# Designing an antibody Fv against a pyridoxamine 5'-phosphate oxidase domain protein

The target was a pyridoxamine 5'-phosphate oxidase N-terminal domain-containing protein from Chloroflexota.

Target sequence: MQLDKIEEIVALNNSAVFTTFRRNGAVQMSIVTVGVLNNGVAFTISPGSAKLSNLRRNPRCSLMVSQSDWRDYAVLEGNAQILSPDTTSIEELRLTLREVYRAGSGKEHPDWEEFDQAVKEDRRSAIIVVPEHIYYGNAG

Starting Fv, numbered sequentially along each chain: VH: EVQLQQSGAELVKPGASVKLSCTASGFTYDNPFMHWVKQRPEQGLEWIGRIDTDKGETKYDPKFQGKATITADTSSNAAYLQLSSLTSEDTAVYFCARFGTSSAYWGQGTLVTVSS VL: DIVLTQSPASLAVSLGQRATISCRASESVDYDFDSRLHWYQQKPGQPPKLLIYRASNLASGIPTRFSGSGSRTDFTLTINPVEADDVATYYCQQGFQSPYAFGGGTKLEIK

Predicted starting complex, target first:
């Protein structure tokens, strides 16, 4: 899956609308900070969030990304990979969360050891959306 | 629950040094960072620095570089703040603290009075 | 280094009314949409007490009349209604990155 256009958009605006499905089939939406990573689009989430619960039940999801004025957009449809403290080794998750930060912010954290402690204490999970279908739209 | 117990008040002369201690209990809290915070009389809070008590690595606010030295002893679960070349500007209460992402634990504070 | 600017420096509020305290950071203190900005209450002779963590979360044992809002660089602590026990100095603190910083403080008094 070619992510070159997605990476260009995300470099200009790393906020995305993320959608998951509730148990009753209704859409749940939230805003996440994203970066392109491992041929997917990645972000982090905290435990107890609605989107994490929805993804554990049904990994099907979508992301909408757009430049800062939200005129031209792309929608990625696919499935989430979840890397969580419960299912991922401490070392793999630590390194992955650093890479998600780099991908989303475009920079190094000023103190990776403080970063690692904070995300561990928060019990953050990394989410990588692997797209199966990408489509583009235009608001006007 | 983490409890932080600090050493007692100090009365010291200008030019001297002092070493304050902070002992943590409640070993189930696995955040290794211990912070030190200064508060002069009737003044606000100033972050001095912190130590990773497992690795011994420190960071300081630039204003305290050369004034403050933070050390730790993992065998006693203690951290120390040494203040050098004391002046009247060093008269303050000094707190140790542990800052989590959803919690904060503070020692009771140690008063250091610098008087000629 | 991140600088926190609190306003006002002092505030006098009638019992039962609303108190609002502002904290502005020189740069964003957010990791993702999770602000690393905390609020403390301090009474004379005591260490600071955590009121609000990560901008809007009420700390254990703190009454619901305290609330926090804001993100990125602009944050607000609200006390509504103000009670006599709320006479204290209030500080914001960023825990996003070293060197950590505190705001200059806001003294709350009853008028």
């Amino acid at each position: 899956m070619q992510l070159d256009k997605i990476e260009e958009i995300v470099a200009l605006n790393n906020s995305a609308v993320f959608t998951t499905f509730r148990r009753n089939g209704a859409v749940q939406m939230s805003i996440v900070t994203v970066g392109v990573l491992n041929n997917g689009v990645a972000f982090t989430i905290s435990p107890g969030s609605a989107k994490l619960s929805n993804l554990r039940r049904n990994p099907r999801c979508s992301l909408m990304v757009s430049q800062s004025d939200w005129r031209d957009y792309a929608v990625l449809e696919g499935n989430a990979q979840i890397l969580s403290p419960d299912t991922t080794s401490i070392e793999e998750l630590r390194l992955t969360l650093r890479e998600v930060y780099r991908a989303g912010s475009g920079k190094e954290h000023p103190d990776w050891e403080e970063f690692d402690q904070a995300v561990k204490e928060d019990r953050r999970s990394a989410i990588i959306v692997v797209p199966e279908h990408i489509y583009y739209g235009n608001a006007g | 629950e983490v409890q932080l117990q600090q050493s007692g008040a100090e009365l010291v002369k200008p030019g001297a040094s002092v070493k304050l201690s902070c002992t943590a209990s409640g070993f189930t809290y696995d955040n290794p960072f211990m912070h030190w915070v200064k508060q002069r009389p009737e003044q606000g809070l100033e972050w001095i620095g912190r130590i990773d008590t497992d690795k011994g690595e420190t960071k300081y606010d630039p204003k305290f570089q050369g004034k403050a030295t933070i050390t730790a002893d993992t065998s006693s679960n203690a951290a120390y703040l040494q203040l050098s070349s004391l002046t009247s500007e060093d008269t303050a209460v000094y707190f140790c603290a542990r800052f989590g992402t959803s919690s904060a634990y503070w020692g009771q504070g140690t008063l250091v009075t610098v008087s000629s | 280094d991140i600088v926190l600017t609190q306003s006002p420096a002092s505030l006098a509020v009638s019992l039962g009314q609303r108190a609002t305290i502002s904290c502005r950071a020189s740069e964003s203190v957010d990791y993702d949409f999770d602000s690393r900005l905390h609020w403390y209450q301090q009474k004379p002779g005591q260490p600071p007490k955590l009121l609000i963590y990560r901008a809007s979360n009420l700390a254990s044992g703190i009454p619901t009349r305290f609330s926090g809002s804001g993100s990125r660089t602009d944050f607000t602590l609200t006390i509504n209604p103000v009670e006599a026990d709320d006479v204290a100095t209030y500080y914001c603190q960023q825990g996003f990155q070293s060197p950590y910083a505190f705001g200059g403080g806001t003294k709350l008094e009853i008028k």

Binding was never measured, and every structure and effect described here is a computed prediction.

## The CDR3 and CDR1 loops

The first mutant combined VH G100D and VL F96M, one change in each CDR3. The glycine had only grazed target E121, and the phenylalanine had lightly touched target Y101 and H109. Modelled with the target, this variant was seemingly a far weaker binder than the starting design. It could not be placed reliably, so its new contacts were unknown. Aspartate may have crowded the loop or repelled target E121, and methionine gave up a rigid ring, but the two effects could not be separated.

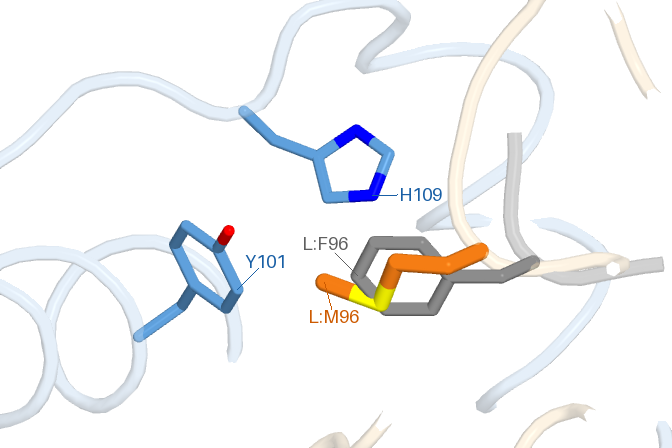
VL F96M near target Y101 and H109, with the old side chain in gray, the new one in orange and target residues in blue. Only one of the repeated predictions is pictured each time, with dashes for its possible hydrogen bonds; the text goes by what most predictions agree on, which may be fewer bonds.

Next came VH D30S with VL F33Y. The aspartate had formed a salt bridge with target K120, while the phenylalanine rested on target I31 and V32. Predicted affinity showed no real departure from the starting design, which remained the best design so far. The serine lost the bridge and merely brushed target Q117. The tyrosine kept the hydrophobic contacts and added a hydrogen bond to target S15. Either both changes mattered little, or a gain offset a loss.

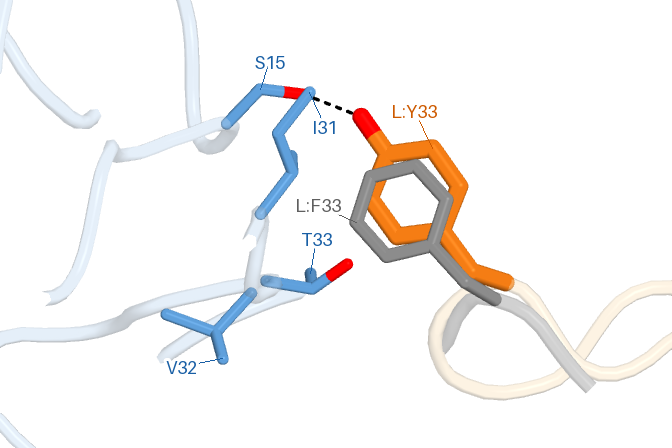
VL F33Y with target S15, I31, V32 and T33.

## The VH loops along the target helix

VH G100H put a ring where glycine had barely reached target E121. In the prediction, the binder ended up binding worse. Histidine made no more of that contact than glycine had. VH N31 settled against target E121, while VH T101 slipped off target A118. Glycine takes little room and allows backbone angles that other residues resist, so the histidine may have disturbed the loop without adding a useful contact.

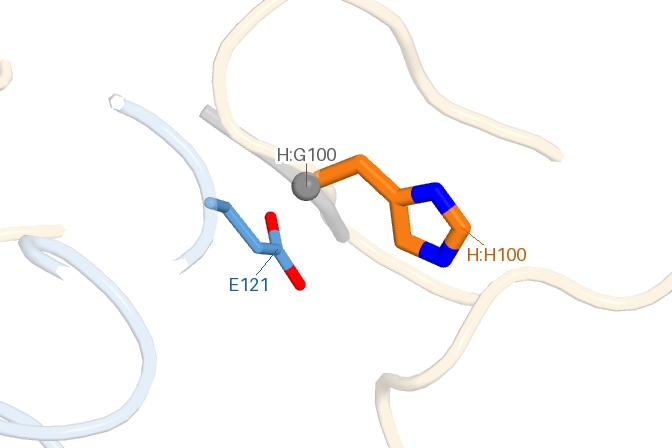
VH G100H beside target E121.

The following mutant paired VH K55R with VH T101S. The lysine had formed a salt bridge with target E113. The threonine had lain against target A118 and D122, hydrogen bonding to D122 and, through a backbone contact, to E121. Predicted affinity was maintained, and neither change was kept. Arginine preserved the bridge and added some packing, and VH D52 no longer sat close to target E113. Serine, lacking threonine's methyl group, lost the packing but retained the hydrogen bonds. Both changes conserved the polar chemistry, which probably explained the tolerance.

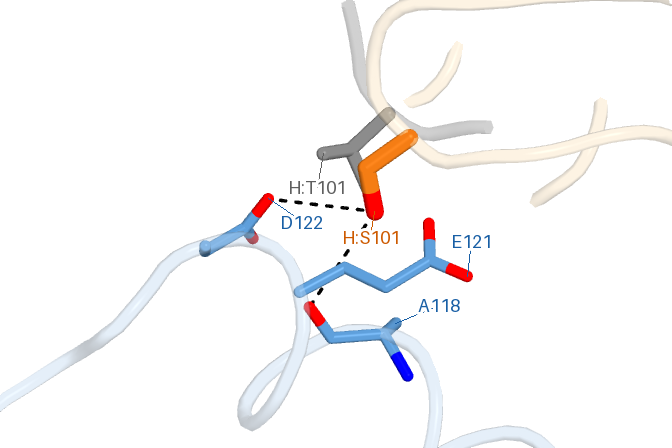
VH T101S with target A118, E121 and D122.

VH G100Y returned to the glycine at the edge of target E121. The model marked it as a likely setback. Even this large side chain hardly touched the glutamate, and a new salt bridge from VH R50 to target E113 did not compensate. Together with the histidine result, this suggested that the position needed glycine's small size or backbone freedom.

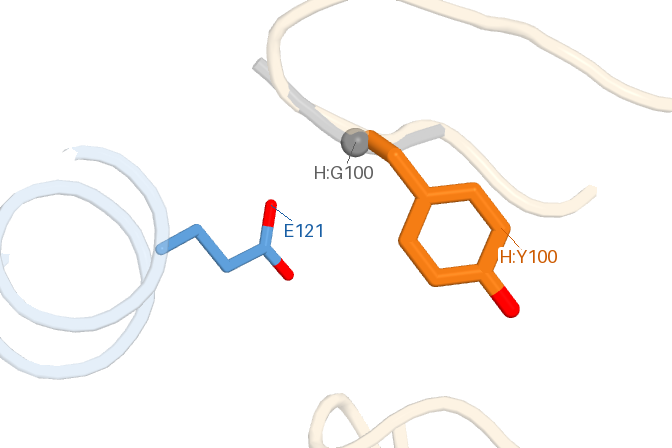
VH G100Y beside target E121.

VH E57D shortened an acidic side chain in CDR2 that lay close to the equally acidic target E113. The modelled variant was seemingly no different as a binder and was set aside. Aspartate remained near the same glutamate, so any repulsion presumably persisted. The change tested length and left the question of charge open.

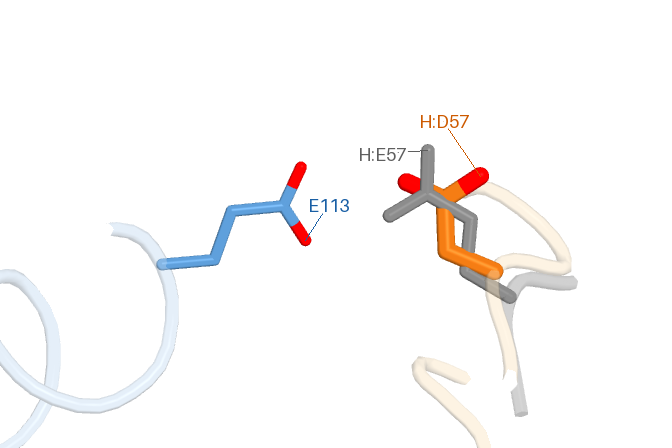
VH E57D near target E113.

VH D30S was then combined with VH F33Y. The aspartate had bridged to target K120, and this phenylalanine had lain across target E113, E114 and Q117. Predicted affinity improved over the starting design, and the mutant became the best design so far, with both changes carried forward.

The serine again only skimmed target Q117. The tyrosine stayed on target E114 and Q117 but no longer leaned on E113, and VL D32 gained a hydrogen bond to the backbone of target T44. A ring with a polar tip may suit this polar helix face better than phenylalanine. However, the tyrosine showed no new hydrogen bond, and this mutant alone could not assign the credit.

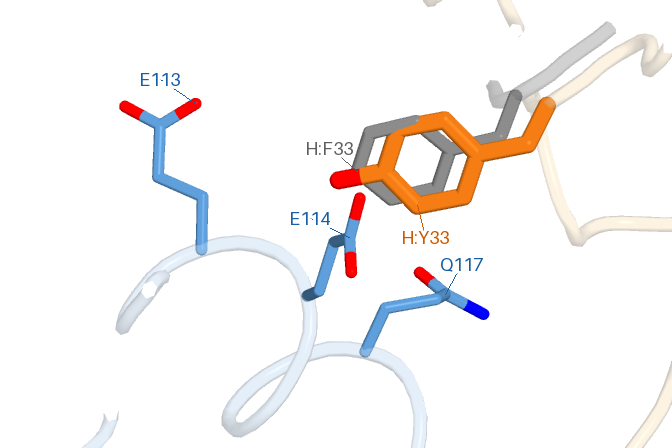
VH F33Y with target E113, E114 and Q117.

VH P32Y replaced the neighboring proline, which had nestled against target Q117. In the model, the binder ended up binding far worse. The tyrosine lay on target E121 instead, and the surrounding contacts were rearranged. VH N31 lost its packing against target Q117 and its hydrogen bond to E121, while VH R50 traded its salt bridge with target D111 for one with E113. New backbone hydrogen bonds involving VH N31 and VH Y33 did not rescue it. The compact, rigid proline had probably held CDR1 in a shape that fitted the helix.

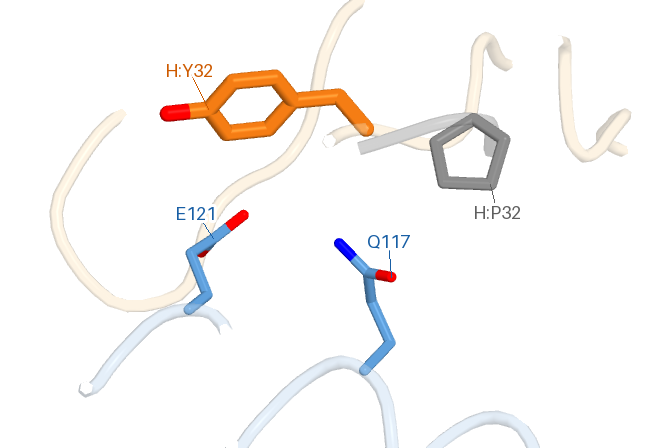
VH P32Y with target Q117 and E121.

## VL CDR3 and the target's aromatic residues

VL F96W enlarged a ring whose only steady contact in the best design so far was a backbone hydrogen bond with target H109. Predicted affinity for the target improved, and the change was carried forward into a new best design so far.

Tryptophan kept that bond and pressed against target Y101, H109 and F115. VL Y100 also gained packing against target E114, although VL D32 lost its packing against target T33 and its bond to T44. The broader indole ring probably filled space among the target's aromatic side chains that phenylalanine had left open. Because it was the only change, the gain could be attributed to it.

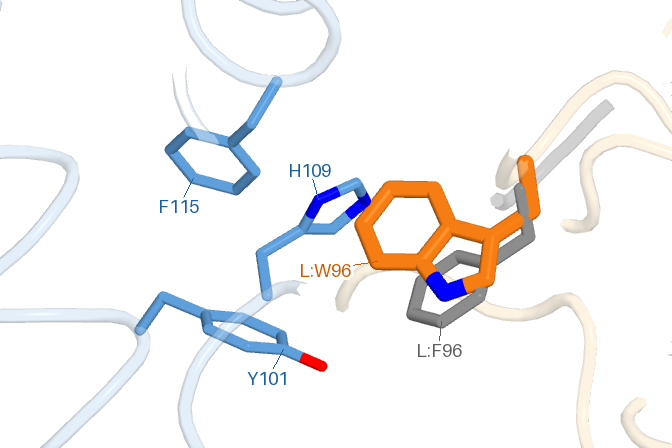
VL F96W with target Y101, H109 and F115.

## VH and the target's acidic residues

VH N31D altered an asparagine that rested on target Q117 and hydrogen bonded to target E121. It was a likely setback for predicted binding. Aspartate still lay against the glutamine, but the hydrogen bond disappeared, and VH T101 lost contact with target A118. Asparagine and aspartate are almost the same shape, so the probable cause was chemical: an amide that could donate a hydrogen bond had become a negative charge facing a glutamate.

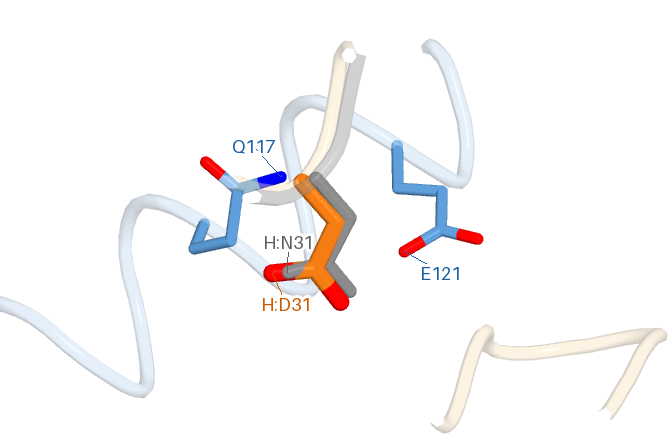
VH N31D with target Q117 and E121.

VH S103D changed a CDR3 serine that had no lasting contact with the target. In the modelled complex, the variant was seemingly no different as a binder, and it was not kept. The aspartate came near target E121, yet the like charges carried no evident cost. Unlike VH N31D, this change sacrificed no hydrogen bond to the target, which may explain the difference.

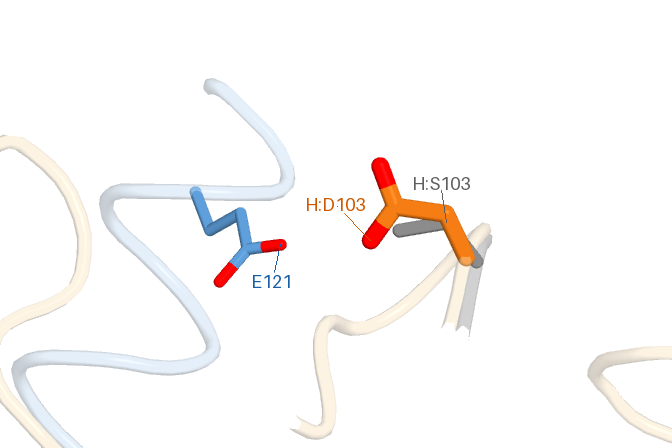
VH S103D near target E121.

VH K55L and VH K59T together removed both lysines from this stretch of CDR2. In the best design so far, VH K55 only grazed target E113, while VH K59 formed a salt bridge with target D111. Predicted affinity declined steeply.

Leucine found no steady partner, and threonine scarcely reached target D111. The losses spread further: VH N31 left target Q117, VL Y31 left target V119, and VL W96 lost its backbone hydrogen bond with target H109. Removing positive charge opposite an acidic surface was the likely cause. The broken bridge made VH K59T the stronger suspect, but neither change was tested alone.

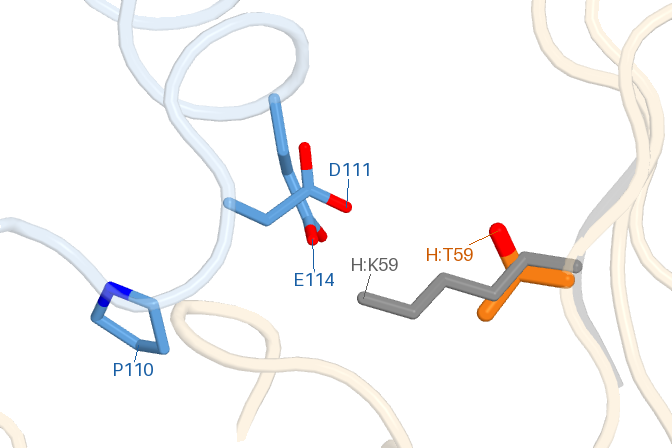
VH K59T with target P110, D111 and E114.

VH N31E revisited the asparagine that touched target Q117 and hydrogen bonded to target E121. Here the binder ended up with worse predicted binding. Glutamate lost both interactions and brought its charge close to target E121, while VH T101 again came off target A118. Both acids had now fared poorly, which suggested that the charge and the missing donor mattered more than side-chain length.

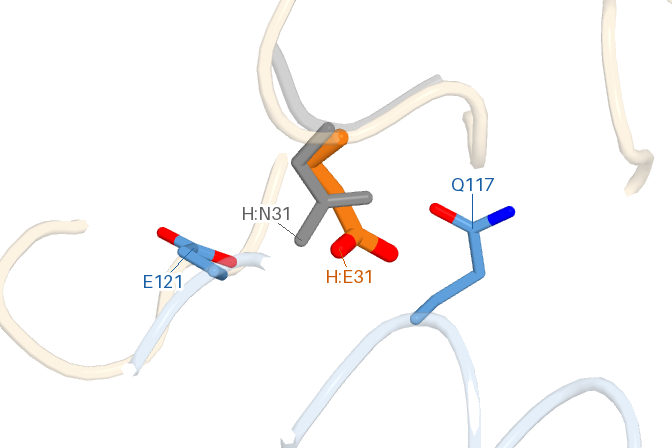
VH N31E with target Q117 and E121.

## The CDR1 loops of VL and VH

VL Y31V shrank a tyrosine that lay against target Y101, F115, V119 and R124. Predicted affinity was about maintained, and the best design so far kept its tyrosine. Valine touched only target R124, and the adjacent VL D32 lost its salt bridge to that arginine while regaining a hydrogen bond to the backbone of target T44. The contacts did not explain why so much packing could be lost so cheaply. A residue with many neighbors need not be essential.

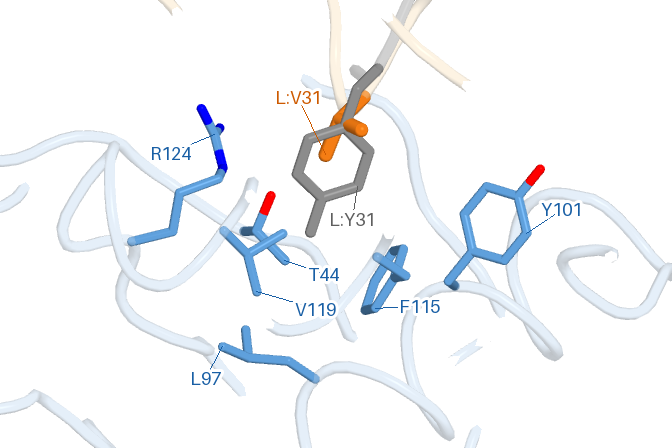
VL Y31V with target T44, L97, Y101, F115, V119 and R124.

VH S30D restored the original aspartate in place of a serine that just brushed target Q117. For predicted binding it was likely a wash, so the serine stayed. Aspartate recovered the salt bridge to target K120 and added a backbone hydrogen bond with Q117. Exposed salt bridges often contribute little because water competes for both charges. This reversal also suggested that VH F33Y had supplied the gain when it was paired with VH D30S.

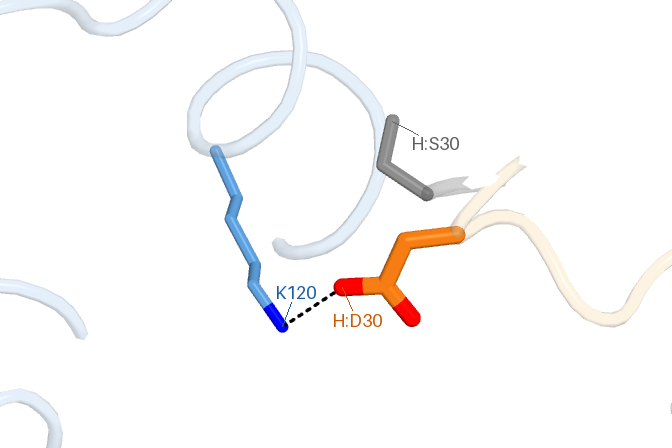
VH S30D beside target K120.

## The whole interface

The best design overall carried VH D30S, VH F33Y and VL F96W. It was predicted to bind better than the starting Fv, and its interface was modelled with confidence.

Final Fv: VH: EVQLQQSGAELVKPGASVKLSCTASGFTYSNPYMHWVKQRPEQGLEWIGRIDTDKGETKYDPKFQGKATITADTSSNAAYLQLSSLTSEDTAVYFCARFGTSSAYWGQGTLVTVSS VL: DIVLTQSPASLAVSLGQRATISCRASESVDYDFDSRLHWYQQKPGQPPKLLIYRASNLASGIPTRFSGSGSRTDFTLTINPVEADDVATYYCQQGWQSPYAFGGGTKLEIK

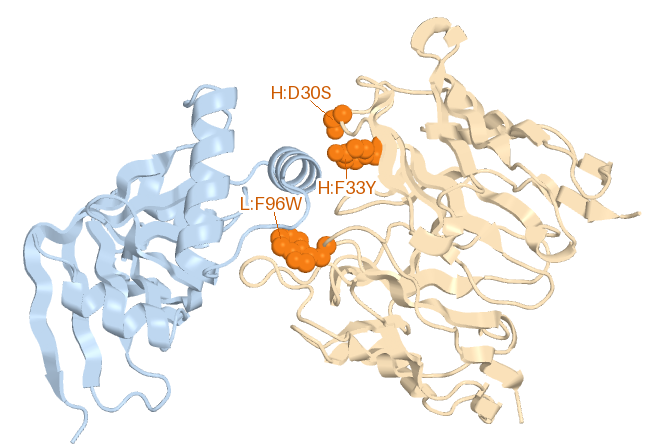
The whole final complex, with the target in pale blue, the binder in pale orange and the side chains that differ from the start as orange spheres.

The predictions favored well-placed aromatic rings: tryptophan at VL 96 against target Y101, H109 and F115, and probably tyrosine at VH 33 against target E114 and Q117. Along the helix, they favored a neutral hydrogen-bond donor at VH 31 facing target E121, proline at VH 32, glycine at VH 100 and a small hydroxyl side chain at VH 101 by target D122. Opposite the acidic target D111, E113 and E114, they favored keeping positive charge in VH CDR2.

Other contacts persisted without being tested directly. VH R50 bridged to target D111 and E114, VL S98 and VL Y100 hydrogen bonded to target E114, VL D32 and VL D34 paired with target R124, and VL R36 paired with target D122. VH 30, VH 103 and VL 31 tolerated the alternatives tried. The predictions argued against acids at VH 31, bulky rings at VH 32 or VH 100, and removing the lysines at VH 55 and VH 59 together.